# Fitting a minibinder to a bacterial four-helix bundle

The site on this bacterial four-helix bundle protein poses a problem of mixed chemistry. Its helices expose leucine, isoleucine, valine and tyrosine among acidic and basic side chains, so a binder has to cover greasy surface while accommodating both kinds of charge.

Target sequence: MAEELFEFEKLRVYQKALEFINKVYLITKLFPKEERFGLIDQFRRAAVSIALNIAEGSGGTKTEFRHFLIIARRSVRECVAVTEVSFRQQYISSETKIELRSDCADLSRMITGLLKSISPNTERRTEPIKSEIRNPKSYDHSRH

Starting binder, a minibinder of 64 residues: MKIFKKEPEELTQEEKFKAIAMLVKGLAGILRYLRKNKSPEEARRLGREAKKAVHDTLDKIRKR

This is the structural model for those sequences.
Amino acid sequence: MAEELFEFEKLRVYQKALEFINKVYLITKLFPKEERFGLIDQFRRAAVSIALNIAEGSGGTKTEFRHFLIIARRSVRECVAVTEVSFRQQYISSETKIELRSDCADLSRMITGLLKSISPNTERRTEPIKSEIRNPKSYDHSRH
Amino acid sequence: MKIFKKEPEELTQEEKFKAIAMLVKGLAGILRYLRKNKSPEEARRLGREAKKAVHDTLDKIRKR
């Protein structure tokens, strides 16, 4: 083992997830104390779960890693939901909601990209034209 | 009130980030160990306990 760094610590998405945890802890410190075992707890647990699943999955097979990344992405969605509830309860400003939702979108995009990077490479060789081009539905489903 | 130079909440953002990183890294290592060395049921049970302990510790670090 590289005594100083695990493989997952080199992942940009893992570092972003750690930054997100810190932000969630700071923001939820401002929530009413009545939410200690409600929204505060729920938000913090969901935020930690993102980083933890990335880290836990990175030590296994690619199949295991994919499984944990899907769980991490679900935890990002939970954070989006809790962000919306927190805004509707008036615990966070509109600006904070926008910031947190942007962070979640970034995390989700990074996890999705990582999921694609651990997929079989042979399927990627059929993408001659990039993002600005159409996508023929039968092209992806019927062949691979 | 004579304020100590070291306040409980005076950890820098960098110090708090490092503490969070160390706790998550430690937990990930524990969970990996449990998955490799325990039955699936026991790994899940002990894993939940480890996650709770880390969560409680994170709450205390924020309050310092």

All structures and outcomes here are computed rather than measured, so each verdict on binding is a prediction drawn from a modelled interface.

## 1. I20M + K63D

The edits are I20M + K63D, and the predicted hold on the target is far tighter than at the start. In the binder's first helix, Ile20 lies against target Ile21 and Asn22, whereas Met20 lies against Leu18 and Ile21. In the binder's tail, Lys63 sits near the like charge of target Arg36, whereas Asp63 forms a salt bridge with target Arg44.

Flexible packing and better charge matching could both help, but their shares cannot be separated. The gain comes even though binder His55 loses its hydrogen bond to target Tyr25. Both edits enter the working design.

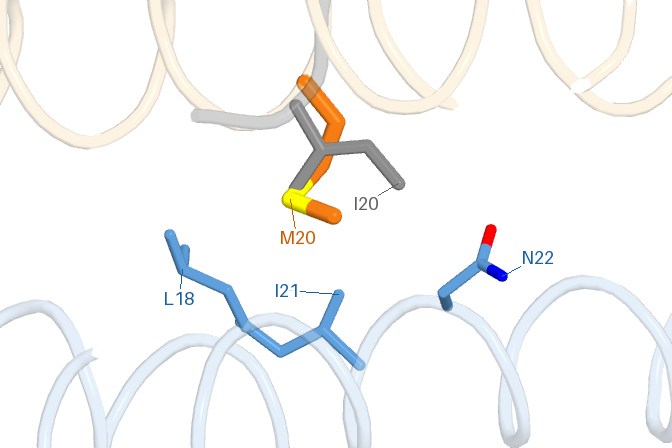
I20M beside target Leu18, Ile21 and Asn22, with the old side chain gray, the new one orange and target residues blue. Throughout, dashed lines are the polar contacts of just the one model drawn; a bond that most other predictions lack is treated as absent in the text.

## 2. R62Y

For R62Y, the computed binding outlook is positive. Arg62, at the end of the binder's second helix, hydrogen-bonds to target Asn22 and rests on Tyr25. Tyrosine keeps both interactions, adds packing against target Asn22 and Leu26, and makes a backbone hydrogen bond to Lys29. Binder His55 also regains its bond to target Tyr25.

The ring probably covers this partly greasy patch better while still offering a polar group. The edit is carried forward.

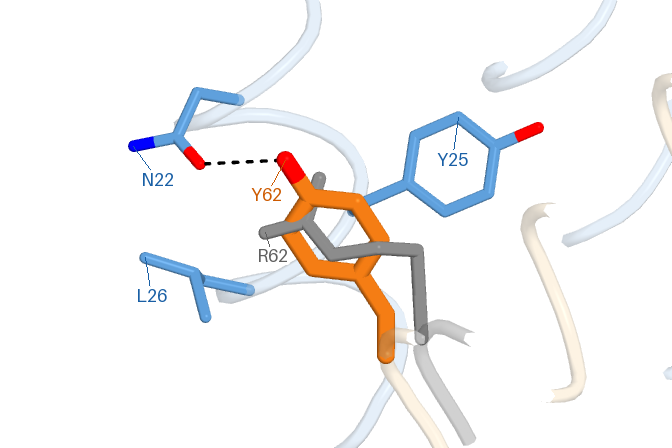
R62Y with target Asn22, Tyr25 and Leu26.

## 3. M20Y + V24H

Predicted binding with M20Y + V24H worsens sharply. In the working design, Met20 touches target Leu18, Ile21 and Asn22, and binder Val24 also meets Leu18. The variant cannot be placed reliably on the target, so its contacts are unknown. Rings on successive helical turns may crowd this face, but neither edit can be blamed alone. Both are dropped.

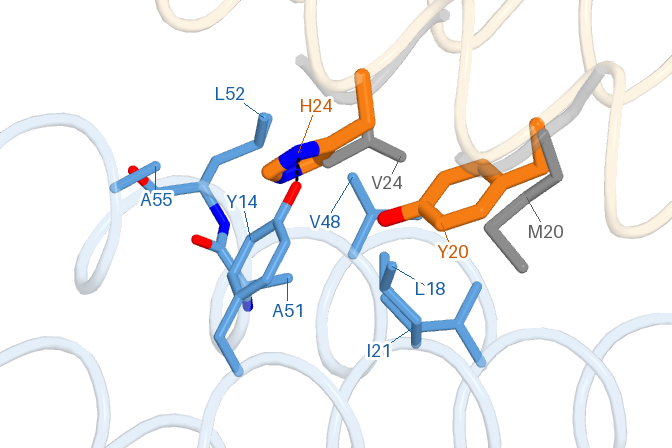
M20Y + V24H amid target residues including Tyr14, Leu18, Ile21 and Leu52.

## 4. R64A

R64A essentially leaves modelled binding as it was. The binder's terminal arginine only grazes target Lys29, while alanine makes a backbone hydrogen bond to it. Neither that bond nor extra packing along the binder's first helix brings a clear advantage, which suggests this side chain matters little. Arg64 stays.

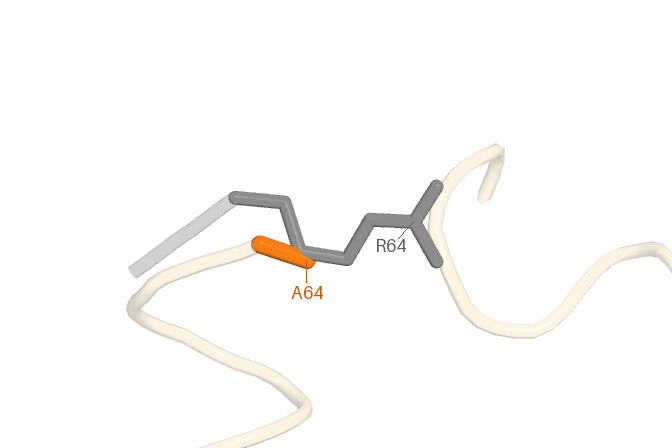
R64A, with no target residue near enough to be drawn.

## 5. L31F

The expected effect of L31F on affinity is detrimental. Leu31, in the binder's first helix, sits against target Leu52. Phenylalanine keeps that contact and reaches target Glu56, but binder Arg35 loses its salt bridge to target Glu64. The larger ring may disturb the neighbouring charge pairs, and the working design keeps leucine.

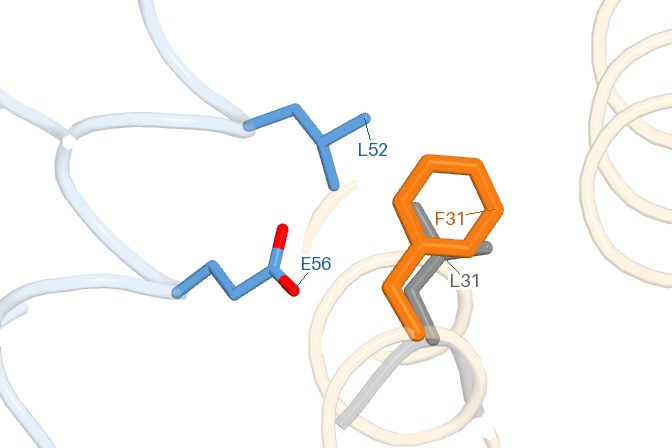
L31F next to target Leu52 and Glu56.

## 6. L58W

With L58W, the predicted hold is far looser. Leu58, in the binder's second helix, leans on target Tyr25, and tryptophan touches both Tyr25 and Val48. The added contact does not explain the loss, though the bulky indole may fit only with strain. Leu58 is retained.

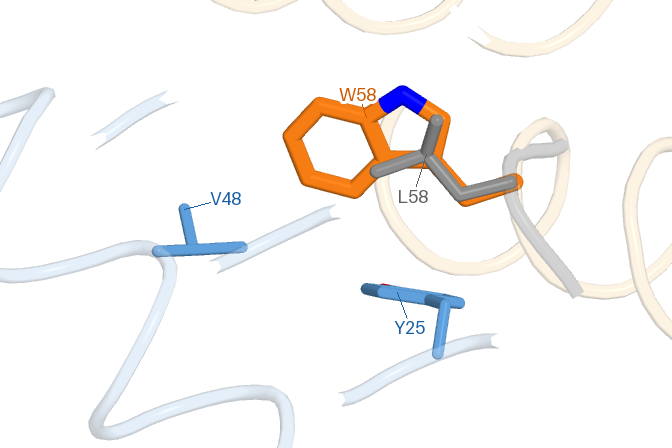
L58W with target Tyr25 and Val48.

## 7. L58P + Y62M

The modelled outlook for L58P + Y62M is strongly negative. The edits replace binder residues that both cover target Tyr25, and no dependable bound arrangement emerges. Proline lacks the backbone amide hydrogen a helix uses and may distort the second helix, while methionine gives up tyrosine's ring and hydroxyl. Either could contribute, and neither is kept.

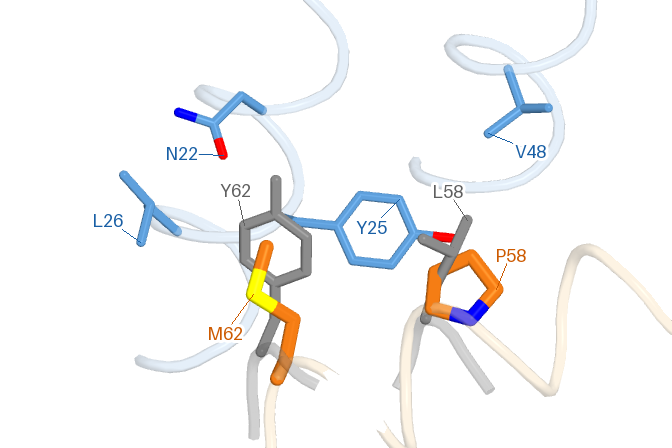
L58P + Y62M near target Asn22, Tyr25, Leu26 and Val48.

## 8. R64W

Computed binding with R64W holds steady. Like arginine, tryptophan at the binder's end merely brushes target Lys29. Together with the alanine result, this suggests the position has no pocket to fill. The working design is unchanged.

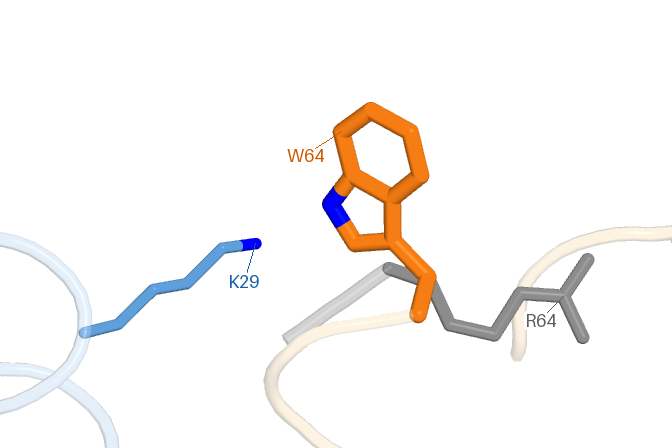
R64W beside target Lys29.

## 9. E14K + M20N

What E14K + M20N does is reduce predicted binding. Binder position 14 has no lasting target contact with either charge. Binder Asn20 still touches target Ile21 and hydrogen-bonds to the backbone of Leu18, but lacks methionine's packing against Leu18 and Asn22. The bond from binder His55 to target Tyr25 also disappears.

A short polar side chain on a greasy patch is the likelier cause, although E14K cannot be excluded. Both edits are set aside.

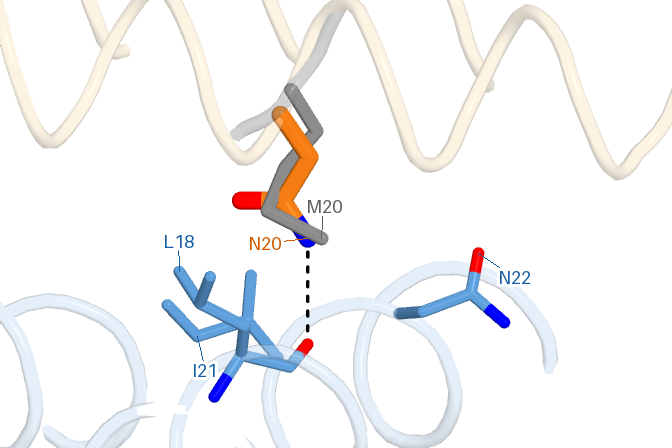
M20N with target Leu18, Ile21 and Asn22.

## 10. M22E + K25A

Under M22E + K25A, the modelled hold is neither tighter nor looser. Binder position 22 makes no consistent contact before or after. Lys25, in the binder's first helix, hydrogen-bonds to the backbone of target Glu4, lies against Phe6 and Glu9, and forms a salt bridge with Glu9. Alanine trades all this for contact with target Phe8.

The lysine's polar bonds may do little more than repay the cost of shedding water. The edits are not adopted.

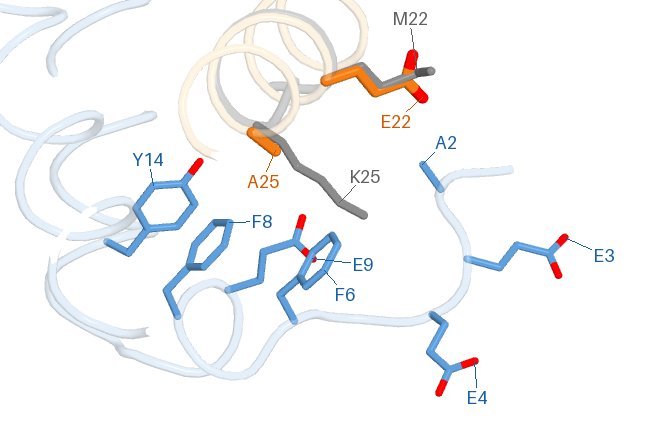
M22E + K25A with target residues including Glu4, Phe6, Phe8 and Glu9.

## 11. Y33F + H55F

The predicted outlook for Y33F + H55F is neutral. Neither ring at binder position 33 engages the target steadily. In the binder's second helix, Phe55 preserves histidine's packing against target Arg45 and Val48 but cannot hydrogen-bond to Tyr25. That bond seems dispensable, unless new first-helix packing offsets its loss. Neither edit is carried forward.

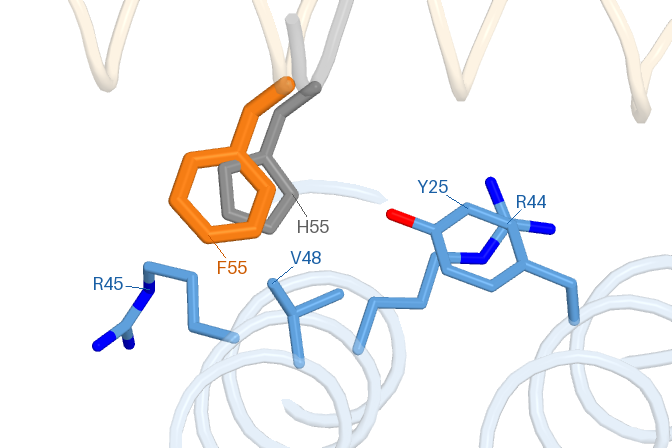
H55F among target Tyr25, Arg44, Arg45 and Val48.

## 12. K25V + H55G

Binding with K25V + H55G is expected to stay level. Binder Val25 rests on target Phe6 and Phe8 without lysine's polar bonds. Binder Gly55 loses the contacts with target Arg45 and Val48 and hardly reaches Tyr25. Both positions appear tolerant, though added packing by binder Val24 and Ala28 may compensate. The working design stands.

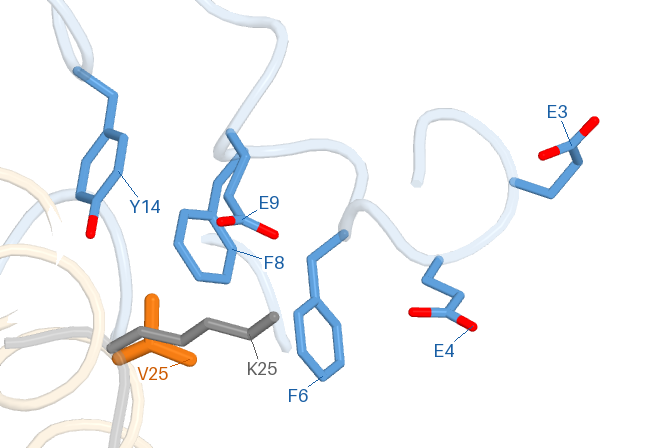
K25V near target Glu4, Phe6, Phe8 and Glu9.

## 13. K25Q

K25Q leaves computed binding about where it was. Glutamine gives up the contacts with target Glu4, Phe6 and Glu9 and only skims Tyr14. As a single edit, it gives more direct evidence that the lysine's salt bridge adds little net benefit. Lys25 remains.

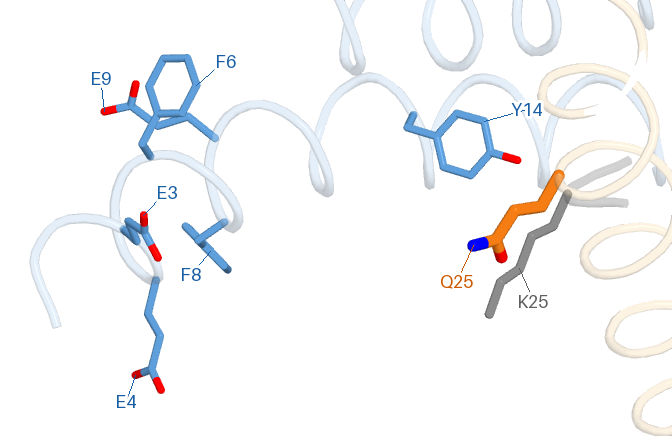
K25Q with target Glu4, Phe6, Glu9 and Tyr14.

## 14. Y62M + D63R

Y62M + D63R has a detrimental effect on predicted affinity. Binder Met62 still lies against target Asn22 and Tyr25 but loses Leu26 and the hydrogen bonds to Asn22 and Lys29. Binder Arg63 forfeits the salt bridge with target Arg44 and brings positive charge back near Arg36.

Reduced coverage and repulsion both fit the earlier trials, but their costs are not separated here. Neither edit is kept.

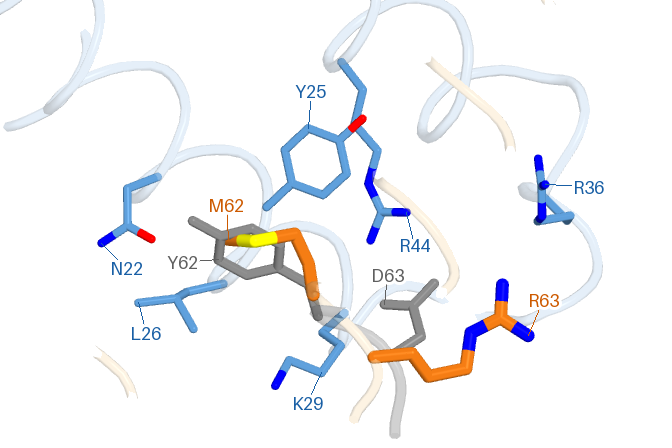
Y62M + D63R with target Asn22, Tyr25, Leu26, Lys29, Arg36 and Arg44.

## 15. F17Y

The edit is F17Y, and the predicted hold is much the same. Either ring at this position in the binder's first helix covers target Leu18, Glu19 and Asn22. The added hydroxyl gains no bond to the target and probably faces water. Phe17 stays.

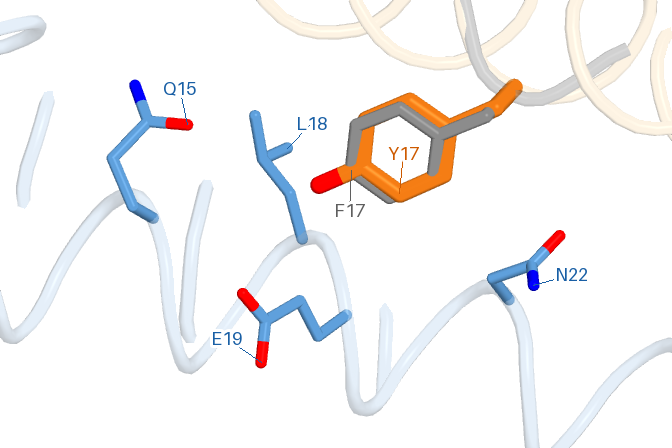
F17Y beside target Gln15, Leu18, Glu19 and Asn22.

## 16. L31F + Y62K

For L31F + Y62K, the computed outlook is strongly negative. Binder Phe31 now touches target Glu56 instead of Leu52, and binder Arg35 loses its salt bridge to Glu56. Binder Lys62 retains only the contact with target Tyr25, and binder Val24 leaves target Leu18.

L31F is already unfavourable alone, so the larger loss suggests that lysine adds a cost in this pairing. Both are discarded.

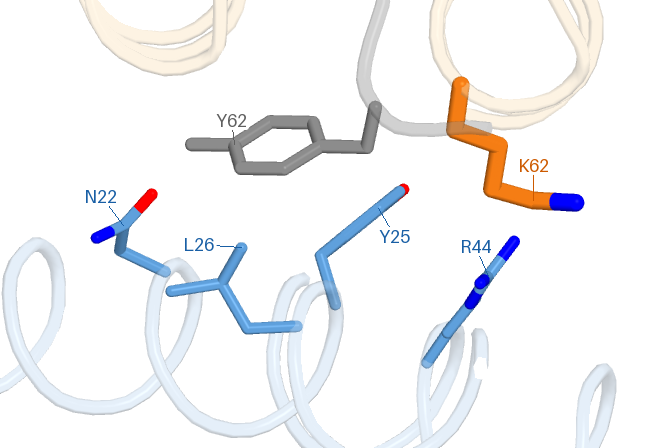
Y62K near target Asn22, Tyr25, Leu26 and Arg44.

## 17. K25Y

Modelled binding with K25Y holds. The binder's new tyrosine makes only glancing contact with target Tyr14, in place of lysine's interactions with Glu4, Phe6 and Glu9. Small, branched, polar and aromatic replacements have all been tolerated, which points to a roomy edge of the interface. The edit is not taken up.

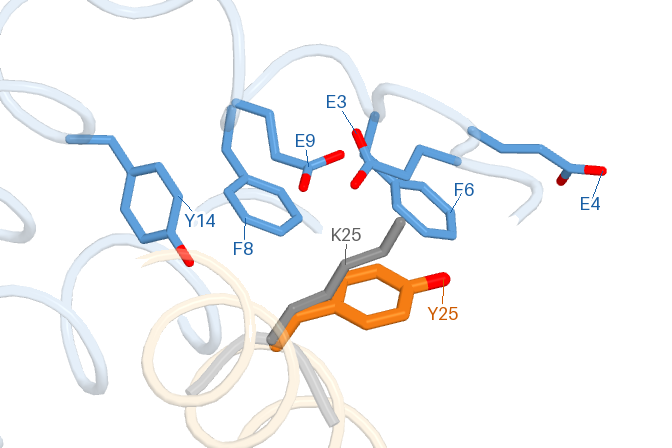
K25Y among target Glu4, Phe6, Glu9 and Tyr14.

## 18. M20F + L27V

M20F + L27V greatly reduces predicted binding. Binder Phe20 touches target Leu18 and Ile21 but not Asn22, while Val27, further along the binder's first helix, still meets target Leu52. In the other helix, binder His55 loses its bond to target Tyr25, and binder Tyr62 its packing against Asn22.

A rigid ring or the shorter valine may change how the whole binder sits, but the trial does not distinguish them. Neither is kept.

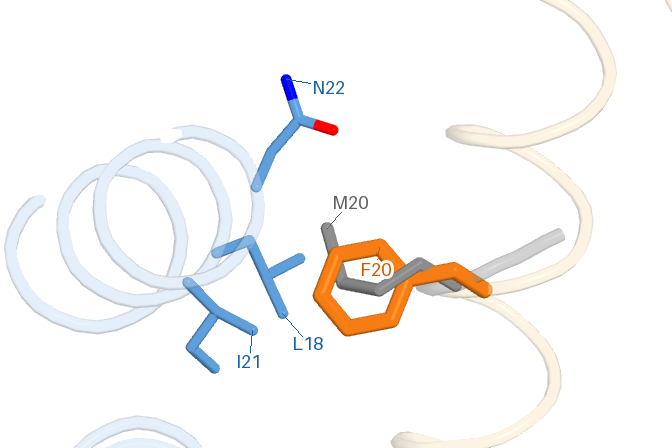
M20F with target Leu18, Ile21 and Asn22.

## The resulting design

The best design overall carries I20M + R62Y + K63D. It is predicted to bind far better than the start, and its interface is modelled with confidence.

Final sequence: MKIFKKEPEELTQEEKFKAMAMLVKGLAGILRYLRKNKSPEEARRLGREAKKAVHDTLDKIYDR

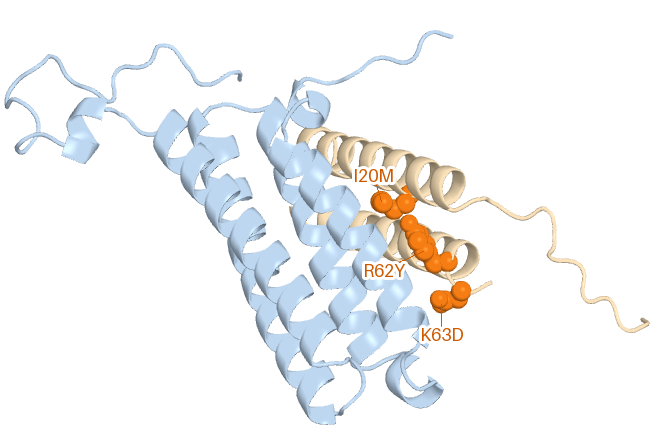
The whole final complex, with the target pale blue, the binder pale orange and side chains that differ from the start as orange spheres.

## What this target wants from a binder

Along the binder's first helix, the predictions favour nonpolar side chains of moderate size: Met20 and Val24 against target Leu18, and Leu27 and Leu31 against target Leu52. Position 17 accepts phenylalanine or tyrosine. Binder Arg35 pairs with target Glu56 and Glu64, though it is never edited directly.

At the binder's far end, they favour Leu58 on target Tyr25, and Tyr62 across target Asn22, Tyr25 and Leu26. R62Y is the only gain isolated by a single edit. Negative charge appears to suit target Arg44, which pairs with binder Asp59 and Asp63. Binder positions 25 and 64, and probably 55, allow considerable freedom.

The predictions argue against phenylalanine at binder position 31 and tryptophan at 58, even though each can touch more of the target. On the weaker evidence of paired edits, they also discourage aromatic residues or asparagine at 20, histidine at 24, valine at 27, proline at 58, methionine or lysine at 62, and positive charge at 63.